The target is TsaE, a tRNA threonylcarbamoyladenosine biosynthesis protein.

Target sequence: MQLTTETEEETKTLAEGLAVALEAGDIISLTGDLGAGKTRFVQGLADGLGIKKPVTSPTFTIIKQYDDGRLPLYHFDVYRLNGPSDLRALGYEEYFFGDGITVIEWGDKINDLLPPDHLTIEFHRTTESVNRRTLVFTSRGQRSEQLKKVLEHE

Starting minibinder sequence: GLSEIEIILIQLFILFKKLLRKSFKEYKEQNPDSDDEEEEEFDEFMQNLNIIFYKFLKKLREAEQ

Modelled complex:
Amino acid sequence: MQLTTETEEETKTLAEGLAVALEAGDIISLTGDLGAGKTRFVQGLADGLGIKKPVTSPTFTIIKQYDDGRLPLYHFDVYRLNGPSDLRALGYEEYFFGDGITVIEWGDKINDLLPPDHLTIEFHRTTESVNRRTLVFTSRGQRSEQLKKVLEHE
Amino acid sequence: GLSEIEIILIQLFILFKKLLRKSFKEYKEQNPDSDDEEEEEFDEFMQNLNIIFYKFLKKLREAEQ
Repeated sequence: MQLTTETEEETKTLAEGLAVALEAGDIISLTGDLGAGKTRFVQGLADGLGIKKPVTSPTFTIIKQYDDGRLPLYHFDVYRLNGPSDLRALGYEEYFFGDGITVIEWGDKINDLLPPDHLTIEFHRTTESVNRRTLVFTSRGQRSEQLKKVLEHE
Repeated sequence: GLSEIEIILIQLFILFKKLLRKSFKEYKEQNPDSDDEEEEEFDEFMQNLNIIFYKFLKKLREAEQ
């Protein structure tokens, strides 16, 4: 499934809406180049969860947790990791299999660790507009398929 | 899991929010003297809608038991 957003605000609104459907144990993997909209999408998820703290990518700290919304948000940025073994050393299981929502920027770097049921969102820039983004959704399992359907226009 | 009705309601909620943000943007363009306080109030209102809608879905799910 593919969607287009014309502004960062639209990207946030899409994520805000998806967040209404999220439940504990949901996993979202975000991929795409730097500046393609991944962190803006996470900000929208946080808004939809009622998180009031500012959301920034934890590029150096790898993991940041937000507890002030309706569910914990576990925000990962694995850009600087060499692969799955680095994330295993951090004890990722308590987040992925815990009581909150996990969102992983650069999640394709740790595909081997993603649970069978997860949603992947690929962010692409276009040549048509500096702000336009193409989002490609891939569901892996029944739960992620339902989450993907929430965003379908048909 | 999500029921078919819940999926449809969430899809409509996303569209509604998109249309609200569009209308607010048009209002700001027609009122360039307005301050940043209106944007903060609008964002808070939109965030409150997320919470209210989630509670509505939860009640709908409970009523169907």

All structures and binding outcomes here come from computer prediction, not from measurement.

Substitutions are made in the binder's best design so far, called the template. Asn50, in helix 2, hydrogen-bonds to the backbone of target Asp47 and rests against Gly48. How does predicted affinity change with Asn50Glu?

Prediction: It falls sharply, and the variant cannot be placed reliably on the target. A likely reason is that glutamate brings negative charge near the target's acidic Asp47 and Glu16, while giving up asparagine's hydrogen-bond donor.

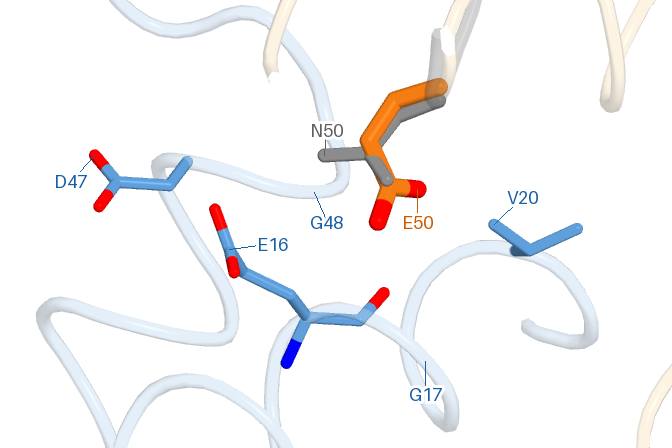
Asn50Glu, overlaid on the template's pose near target Glu16, Asp47 and Gly48, with the old side chain gray, the new one orange and target residues blue. Throughout, dashed lines are the polar contacts of just the one model drawn; the text counts only contacts that most of the models share.

Ile51, in helix 2, makes no lasting contact with the target. Does Ile51His give better affinity than the template has?

Prediction: No, about equal affinity. Histidine also stays clear of the target, which probably explains the tolerance. Elsewhere, binder Tyr54 gains a hydrogen bond to target Arg70, and binder Asn50 loses its bond to Asp47.

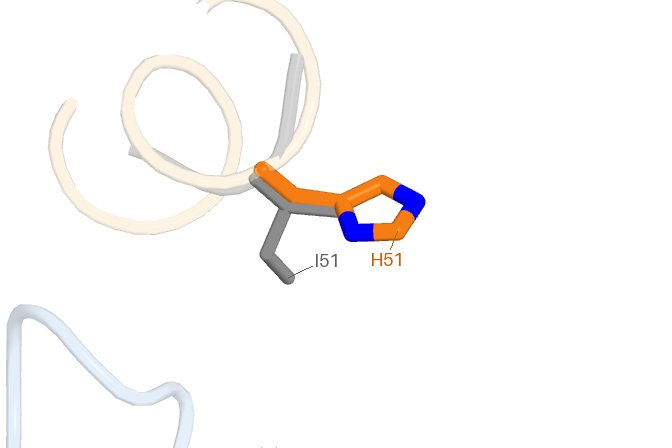
Ile51His, with no target residue near enough to draw.

Ile7, in helix 1, packs against target Lys149 and Val150. Is Ile7Ala deleterious to binding?

Prediction: Yes, deleterious. Alanine only grazes those residues, and binder Leu2 loses its hold on target Gln146. A methyl group seems too small to replace isoleucine's hydrophobic bulk.

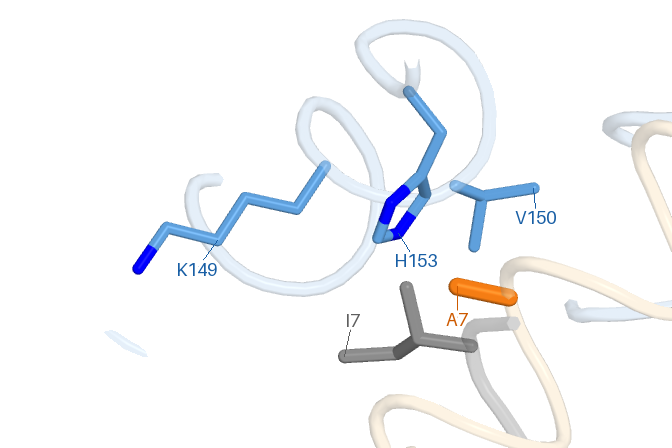
Ile7Ala beside target Lys149, Val150 and His153.

Leu2, in the N-terminal loop, packs against target Gln146 and hydrogen-bonds to it through its own backbone. Tyr54, in helix 2, lies against target Arg70. With a budget only for variants that improve binding, does Leu2Val/Tyr54Ile qualify?

Prediction: It doesn't; binding drops steeply, and no dependable pose emerges. Both replacements are smaller and beta-branched, so they may fail to reach their partners, but neither can be blamed individually.

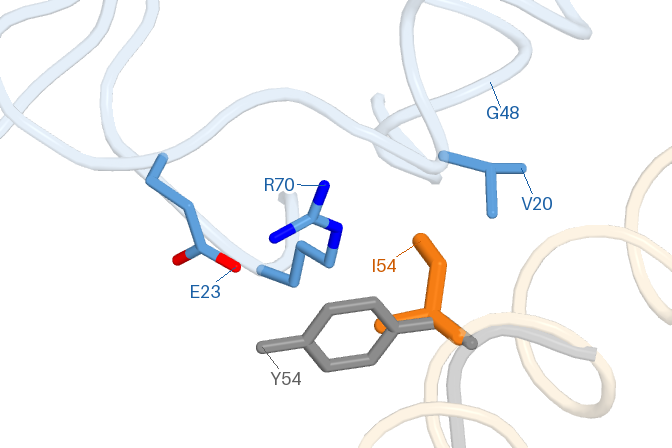
Tyr54Ile, overlaid on the template's pose near target Val20, Glu23 and Arg70.

In helix 1, Glu4 has no steady partner on the target, while Ile7 leans on target Lys149 and Val150. Is Glu4Thr/Ile7Asp an upgrade?

Prediction: No, a large downgrade, with no convincing bound arrangement. Pressing a charged aspartate against Val150 is the likelier cause, given the alanine result, though the threonine could contribute.

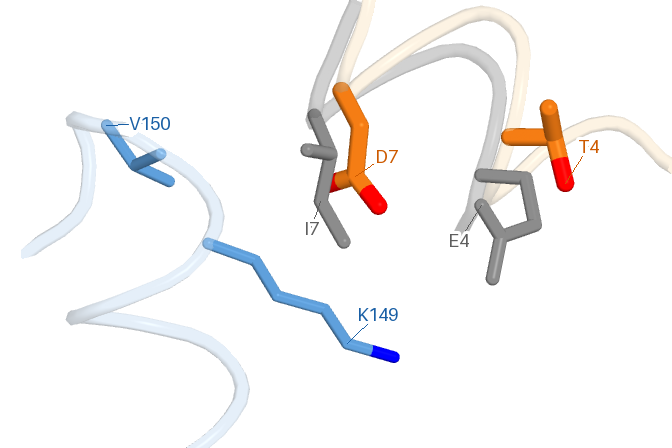
Glu4Thr/Ile7Asp, overlaid on the template's pose near target Lys149 and Val150.

Lys18, in helix 1, only brushes target Glu10 and Thr13. Describe the change in predicted affinity resulting from Lys18Leu.

Prediction: It rises, and this variant becomes the template. Leucine packs against both residues, probably covering their nonpolar portions better than flexible lysine does. The gain comes even though binder Arg21 loses its hydrogen bond to target Thr13 and its salt bridge to Glu16.

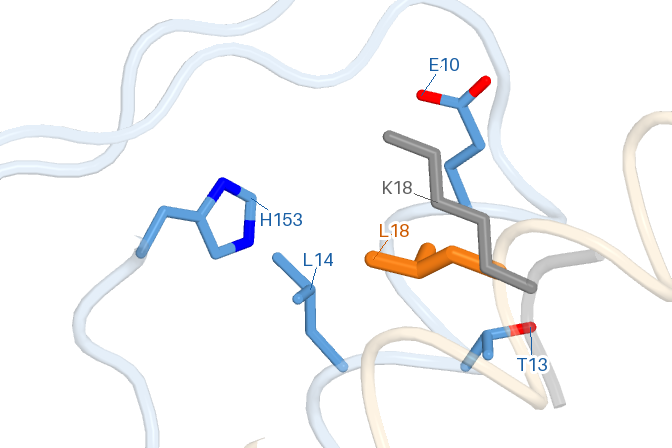
Lys18Leu beside target Glu10, Thr13 and Leu14.

Gln11, in helix 1, hydrogen-bonds to the backbone of target Lys149 and packs against Val150. Does Gln11Ala give better affinity than the template has?

Prediction: No, about equal affinity, so it is not adopted. Alanine gives up the hydrogen bond but still meets Val150, and binder Ile7 now reaches target Gln146. The polar amide appears dispensable.

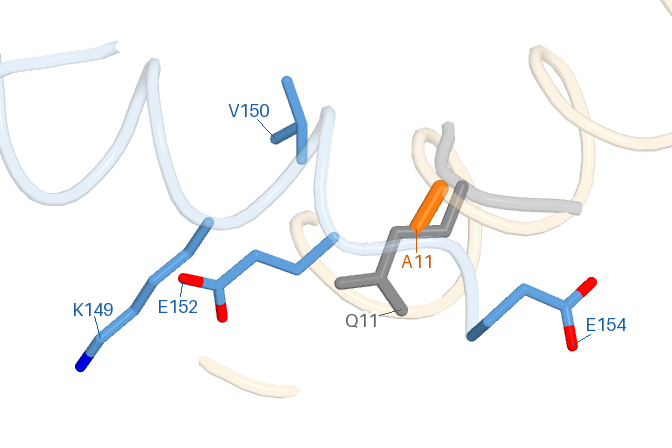
Gln11Ala beside target Lys149, Val150 and Glu152.

Leu57, in helix 2, makes glancing contact with target Val20. Is Leu57Val deleterious to binding?

Prediction: No, it is neutral. Valine skims Val20 just as lightly, suggesting that this position is too peripheral for a modest trim to matter.

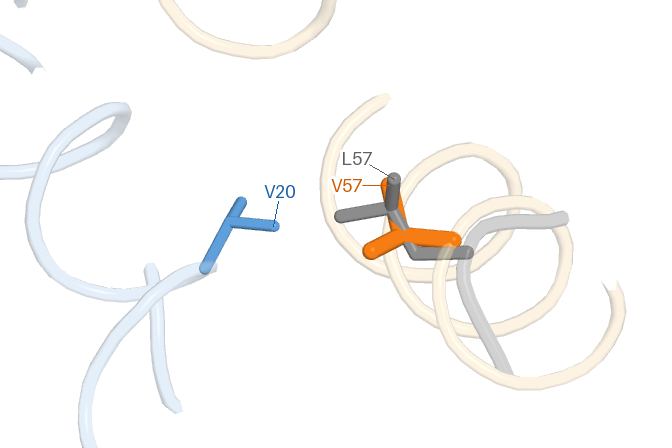
Leu57Val near target Val20.

Binder Tyr54 lies against target Arg70. If only improvements earn a place in the budget, does Tyr54Leu qualify?

Prediction: It doesn't; binding is flat. Leucine keeps the Arg70 contact and adds target Val20, while binder Arg61 loses its salt bridge to target Glu23. An aromatic ring seems unnecessary here, although this does not clear the isoleucine tried earlier.

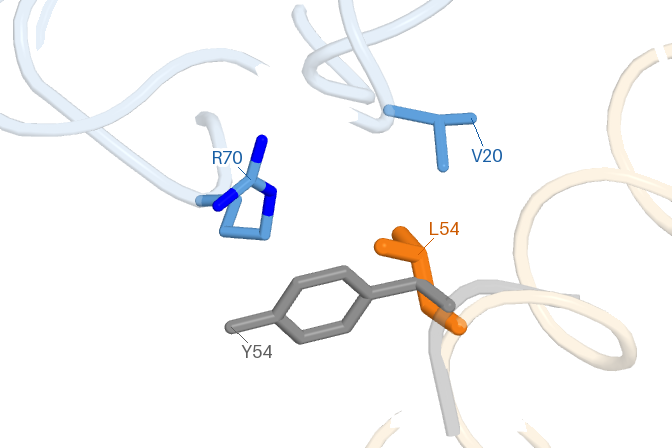
Tyr54Leu beside target Val20 and Arg70.

Leu15, in helix 1, has no persistent target contact. Gln47, in helix 2, packs against and hydrogen-bonds to target Asp47. Is Leu15Arg/Gln47Arg an upgrade?

Prediction: Yes, an upgrade, and both substitutions join the template. Arg15 stays off the target, and Arg47 packs against target Asp47 without a salt bridge. Binder Asn50 regains its contacts with target Asp47 and Gly48. Added positive charge may suit this acidic surface, but the credit cannot be divided between the arginines.

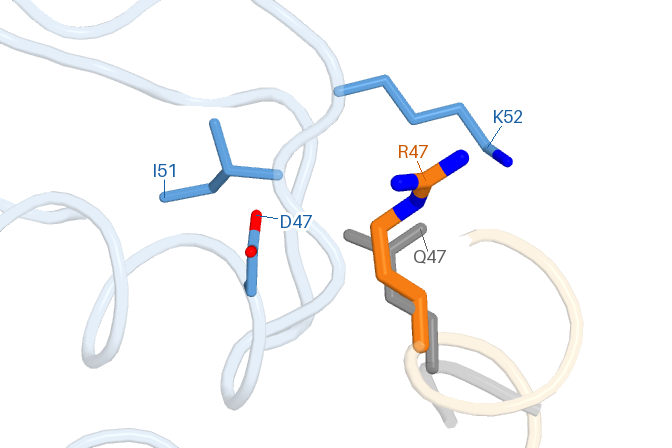
Gln47Arg beside target Asp47, Ile51 and Lys52.

Gly1, at the tip of the binder's N-terminal loop, scarcely meets target Gln146. What happens to predicted affinity with Gly1His?

Prediction: It holds steady. Histidine hydrogen-bonds to Gln146, but such a bond at an exposed chain end probably gains little over bonding to water.

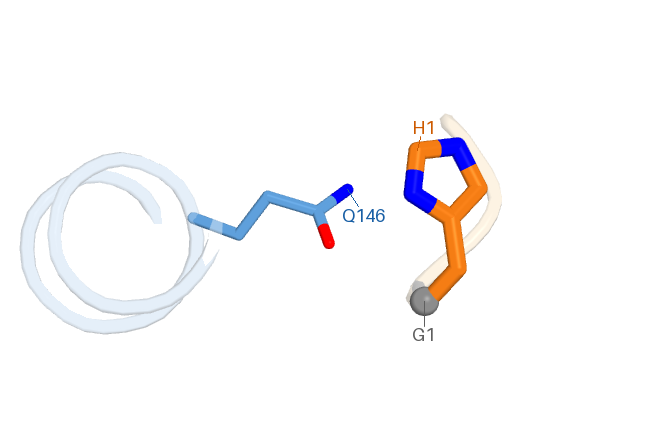
Gly1His beside target Gln146.

Ile10, in helix 1, sits against target Ala21 and Val150. Does Ile10Tyr give better affinity than the template has?

Prediction: No, poorer affinity. Tyrosine keeps both contacts, packs against target Val20 and hydrogen-bonds to its backbone. However, binder Ile7 loses Val150, and binder Arg47 and Asn50 lose target Asp47. The large ring may shift the binder enough to cost more than it adds.

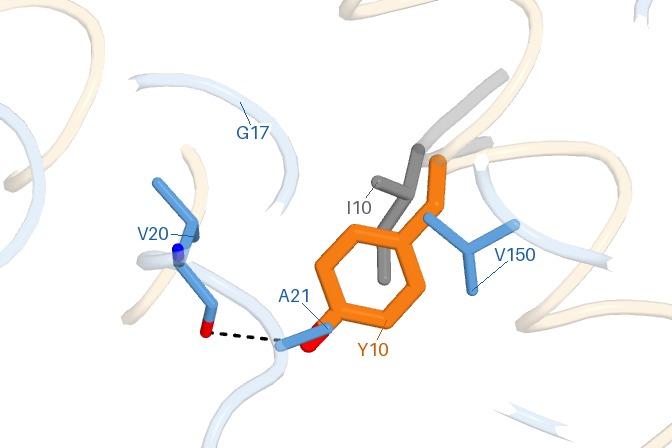
Ile10Tyr among target Gly17, Val20, Ala21 and Val150.

Binder Ile7 still packs against target Lys149 and Val150. Is Ile7Pro deleterious to binding?

Prediction: Yes, severely. Like alanine, proline hardly reaches either residue, and binder Leu2 lets go of target Gln146. The contacts do not explain the larger penalty, which may reflect proline's tendency to distort a helix.

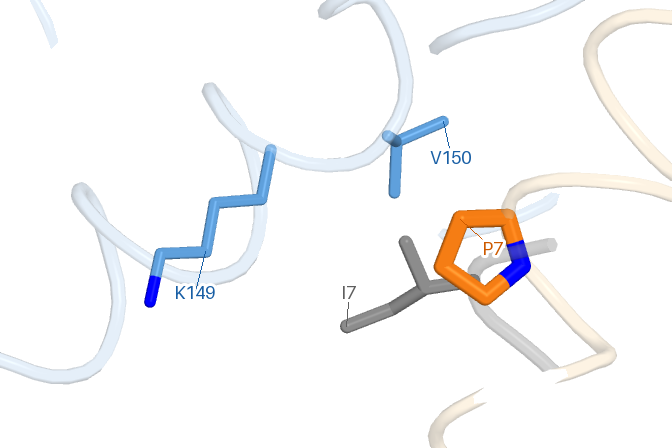
Ile7Pro beside target Lys149 and Val150.

In helix 1, Ile7 rests on target Lys149 and Val150, and Leu18 on target Glu10 and Thr13. Does Ile7Gly/Leu18Lys qualify for a budget reserved for improved binding?

Prediction: It doesn't; binding goes far down, and the pose becomes uncertain. Glycine removes a side chain and favors a looser helix, while lysine reverses an earlier gain. Both probably contribute.

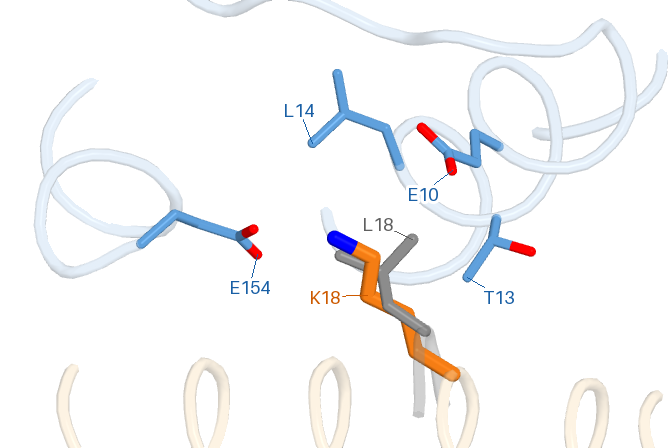
Leu18Lys beside target Glu10, Thr13 and Leu14.

Ile14, in helix 1, lies over target Gly17. Is Ile14Val an upgrade?

Prediction: No, more of a sidegrade. Valine still covers Gly17 and also touches target Leu151. Glycine leaves a shallow hollow on a helix, which either branched side chain seems able to fill.

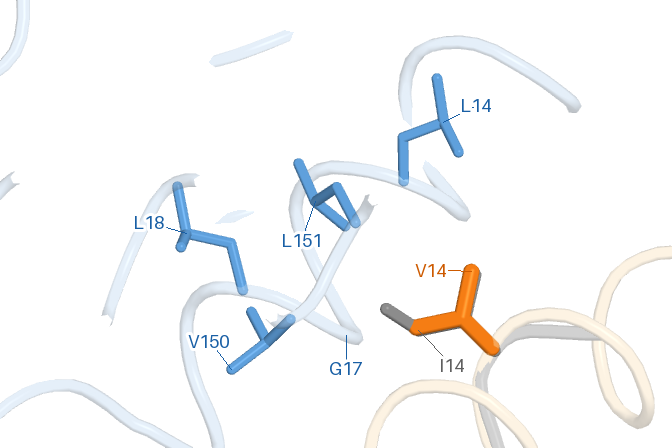
Ile14Val among target Leu14, Gly17, Leu18, Val150 and Leu151.

Phe13, in helix 1, only grazes target Val20 in this template. Describe the change in predicted affinity resulting from Phe13Tyr.

Prediction: It stays about level. Tyrosine makes the same faint contact, and its hydroxyl finds no target partner, so the target probably senses little difference.

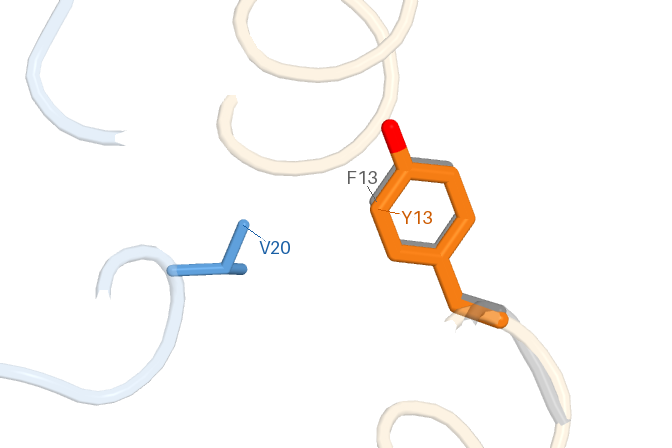
Phe13Tyr near target Val20.

In the template carrying Arg15 and Arg47, binder Gln11 hydrogen-bonds to the backbone of target Lys149 and Glu152 and packs against Val150. Does Gln11Ala give better affinity here?

Prediction: Yes, better affinity, and it is carried forward. Alanine packs against target Val150 and His153. Binder Ile10 and Phe13 settle onto target Val20, and binder Gly1 hydrogen-bonds to target Glu23, though binder Asn50 loses earlier contacts. The small side chain may let helix 1 seat more snugly. The contacts do not make clear why the same substitution was neutral before, so the benefit may depend on its background.

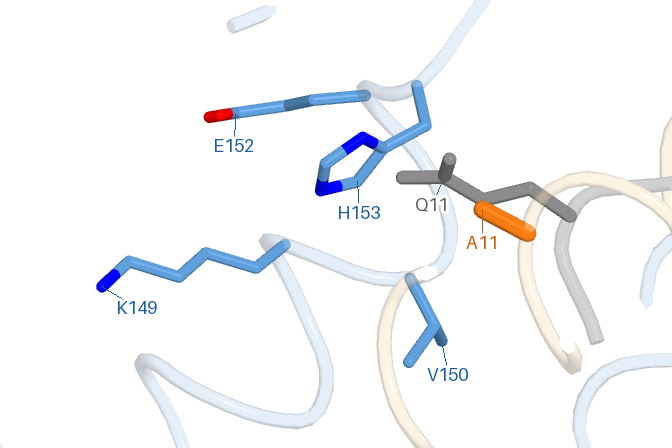
Gln11Ala beside target Lys149, Val150, Glu152 and His153.

The best design overall carries Gln11Ala/Leu15Arg/Lys18Leu/Gln47Arg. It is predicted to bind far better than the starting design, with a confidently modelled interface.

Final sequence: GLSEIEIILIALFIRFKLLLRKSFKEYKEQNPDSDDEEEEEFDEFMRNLNIIFYKFLKKLREAEQ

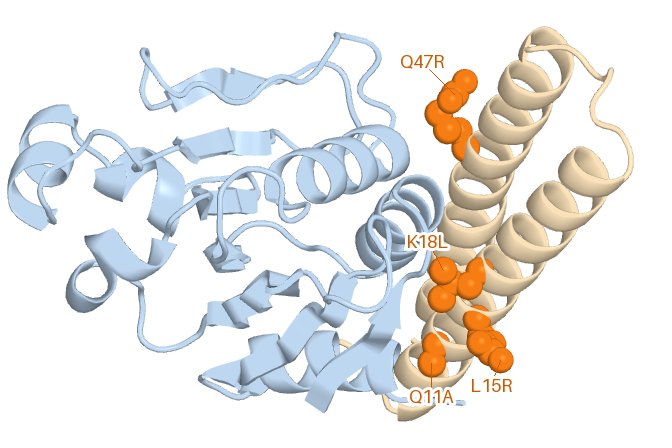
The final complex, with the target pale blue, the binder pale orange and side chains that differ from the start as orange spheres.

For this target, the predictions favor a first helix that lays nonpolar side chains along target Thr13, Gly17, Val20, Ala21 and Val150. Binder position 7 is best left as isoleucine, since every variant that replaces it fares worse. Position 10 prefers isoleucine to bulky tyrosine, position 14 accepts isoleucine or valine, and position 18 prefers leucine to lysine. Alanine at position 11 matches or beats glutamine. Leu2, against target Gln146, is prudent to keep, though it is never tested alone.

Around this core, the predictions favor positive or neutral partners for the target's acidic residues. Binder Lys17 pairs with target Glu16, and binder Arg61 with target Glu23, while the arginines at 15 and 47 help as a pair. Position 50 suits neutral asparagine, and position 54 takes tyrosine or leucine against target Arg70. Positions 1, 13, 51 and 57 tolerate the substitutions tried. The modelled results argue against a small, charged or helix-breaking residue at 7, an acid at 50, and trading nonpolar fit for an extra hydrogen bond.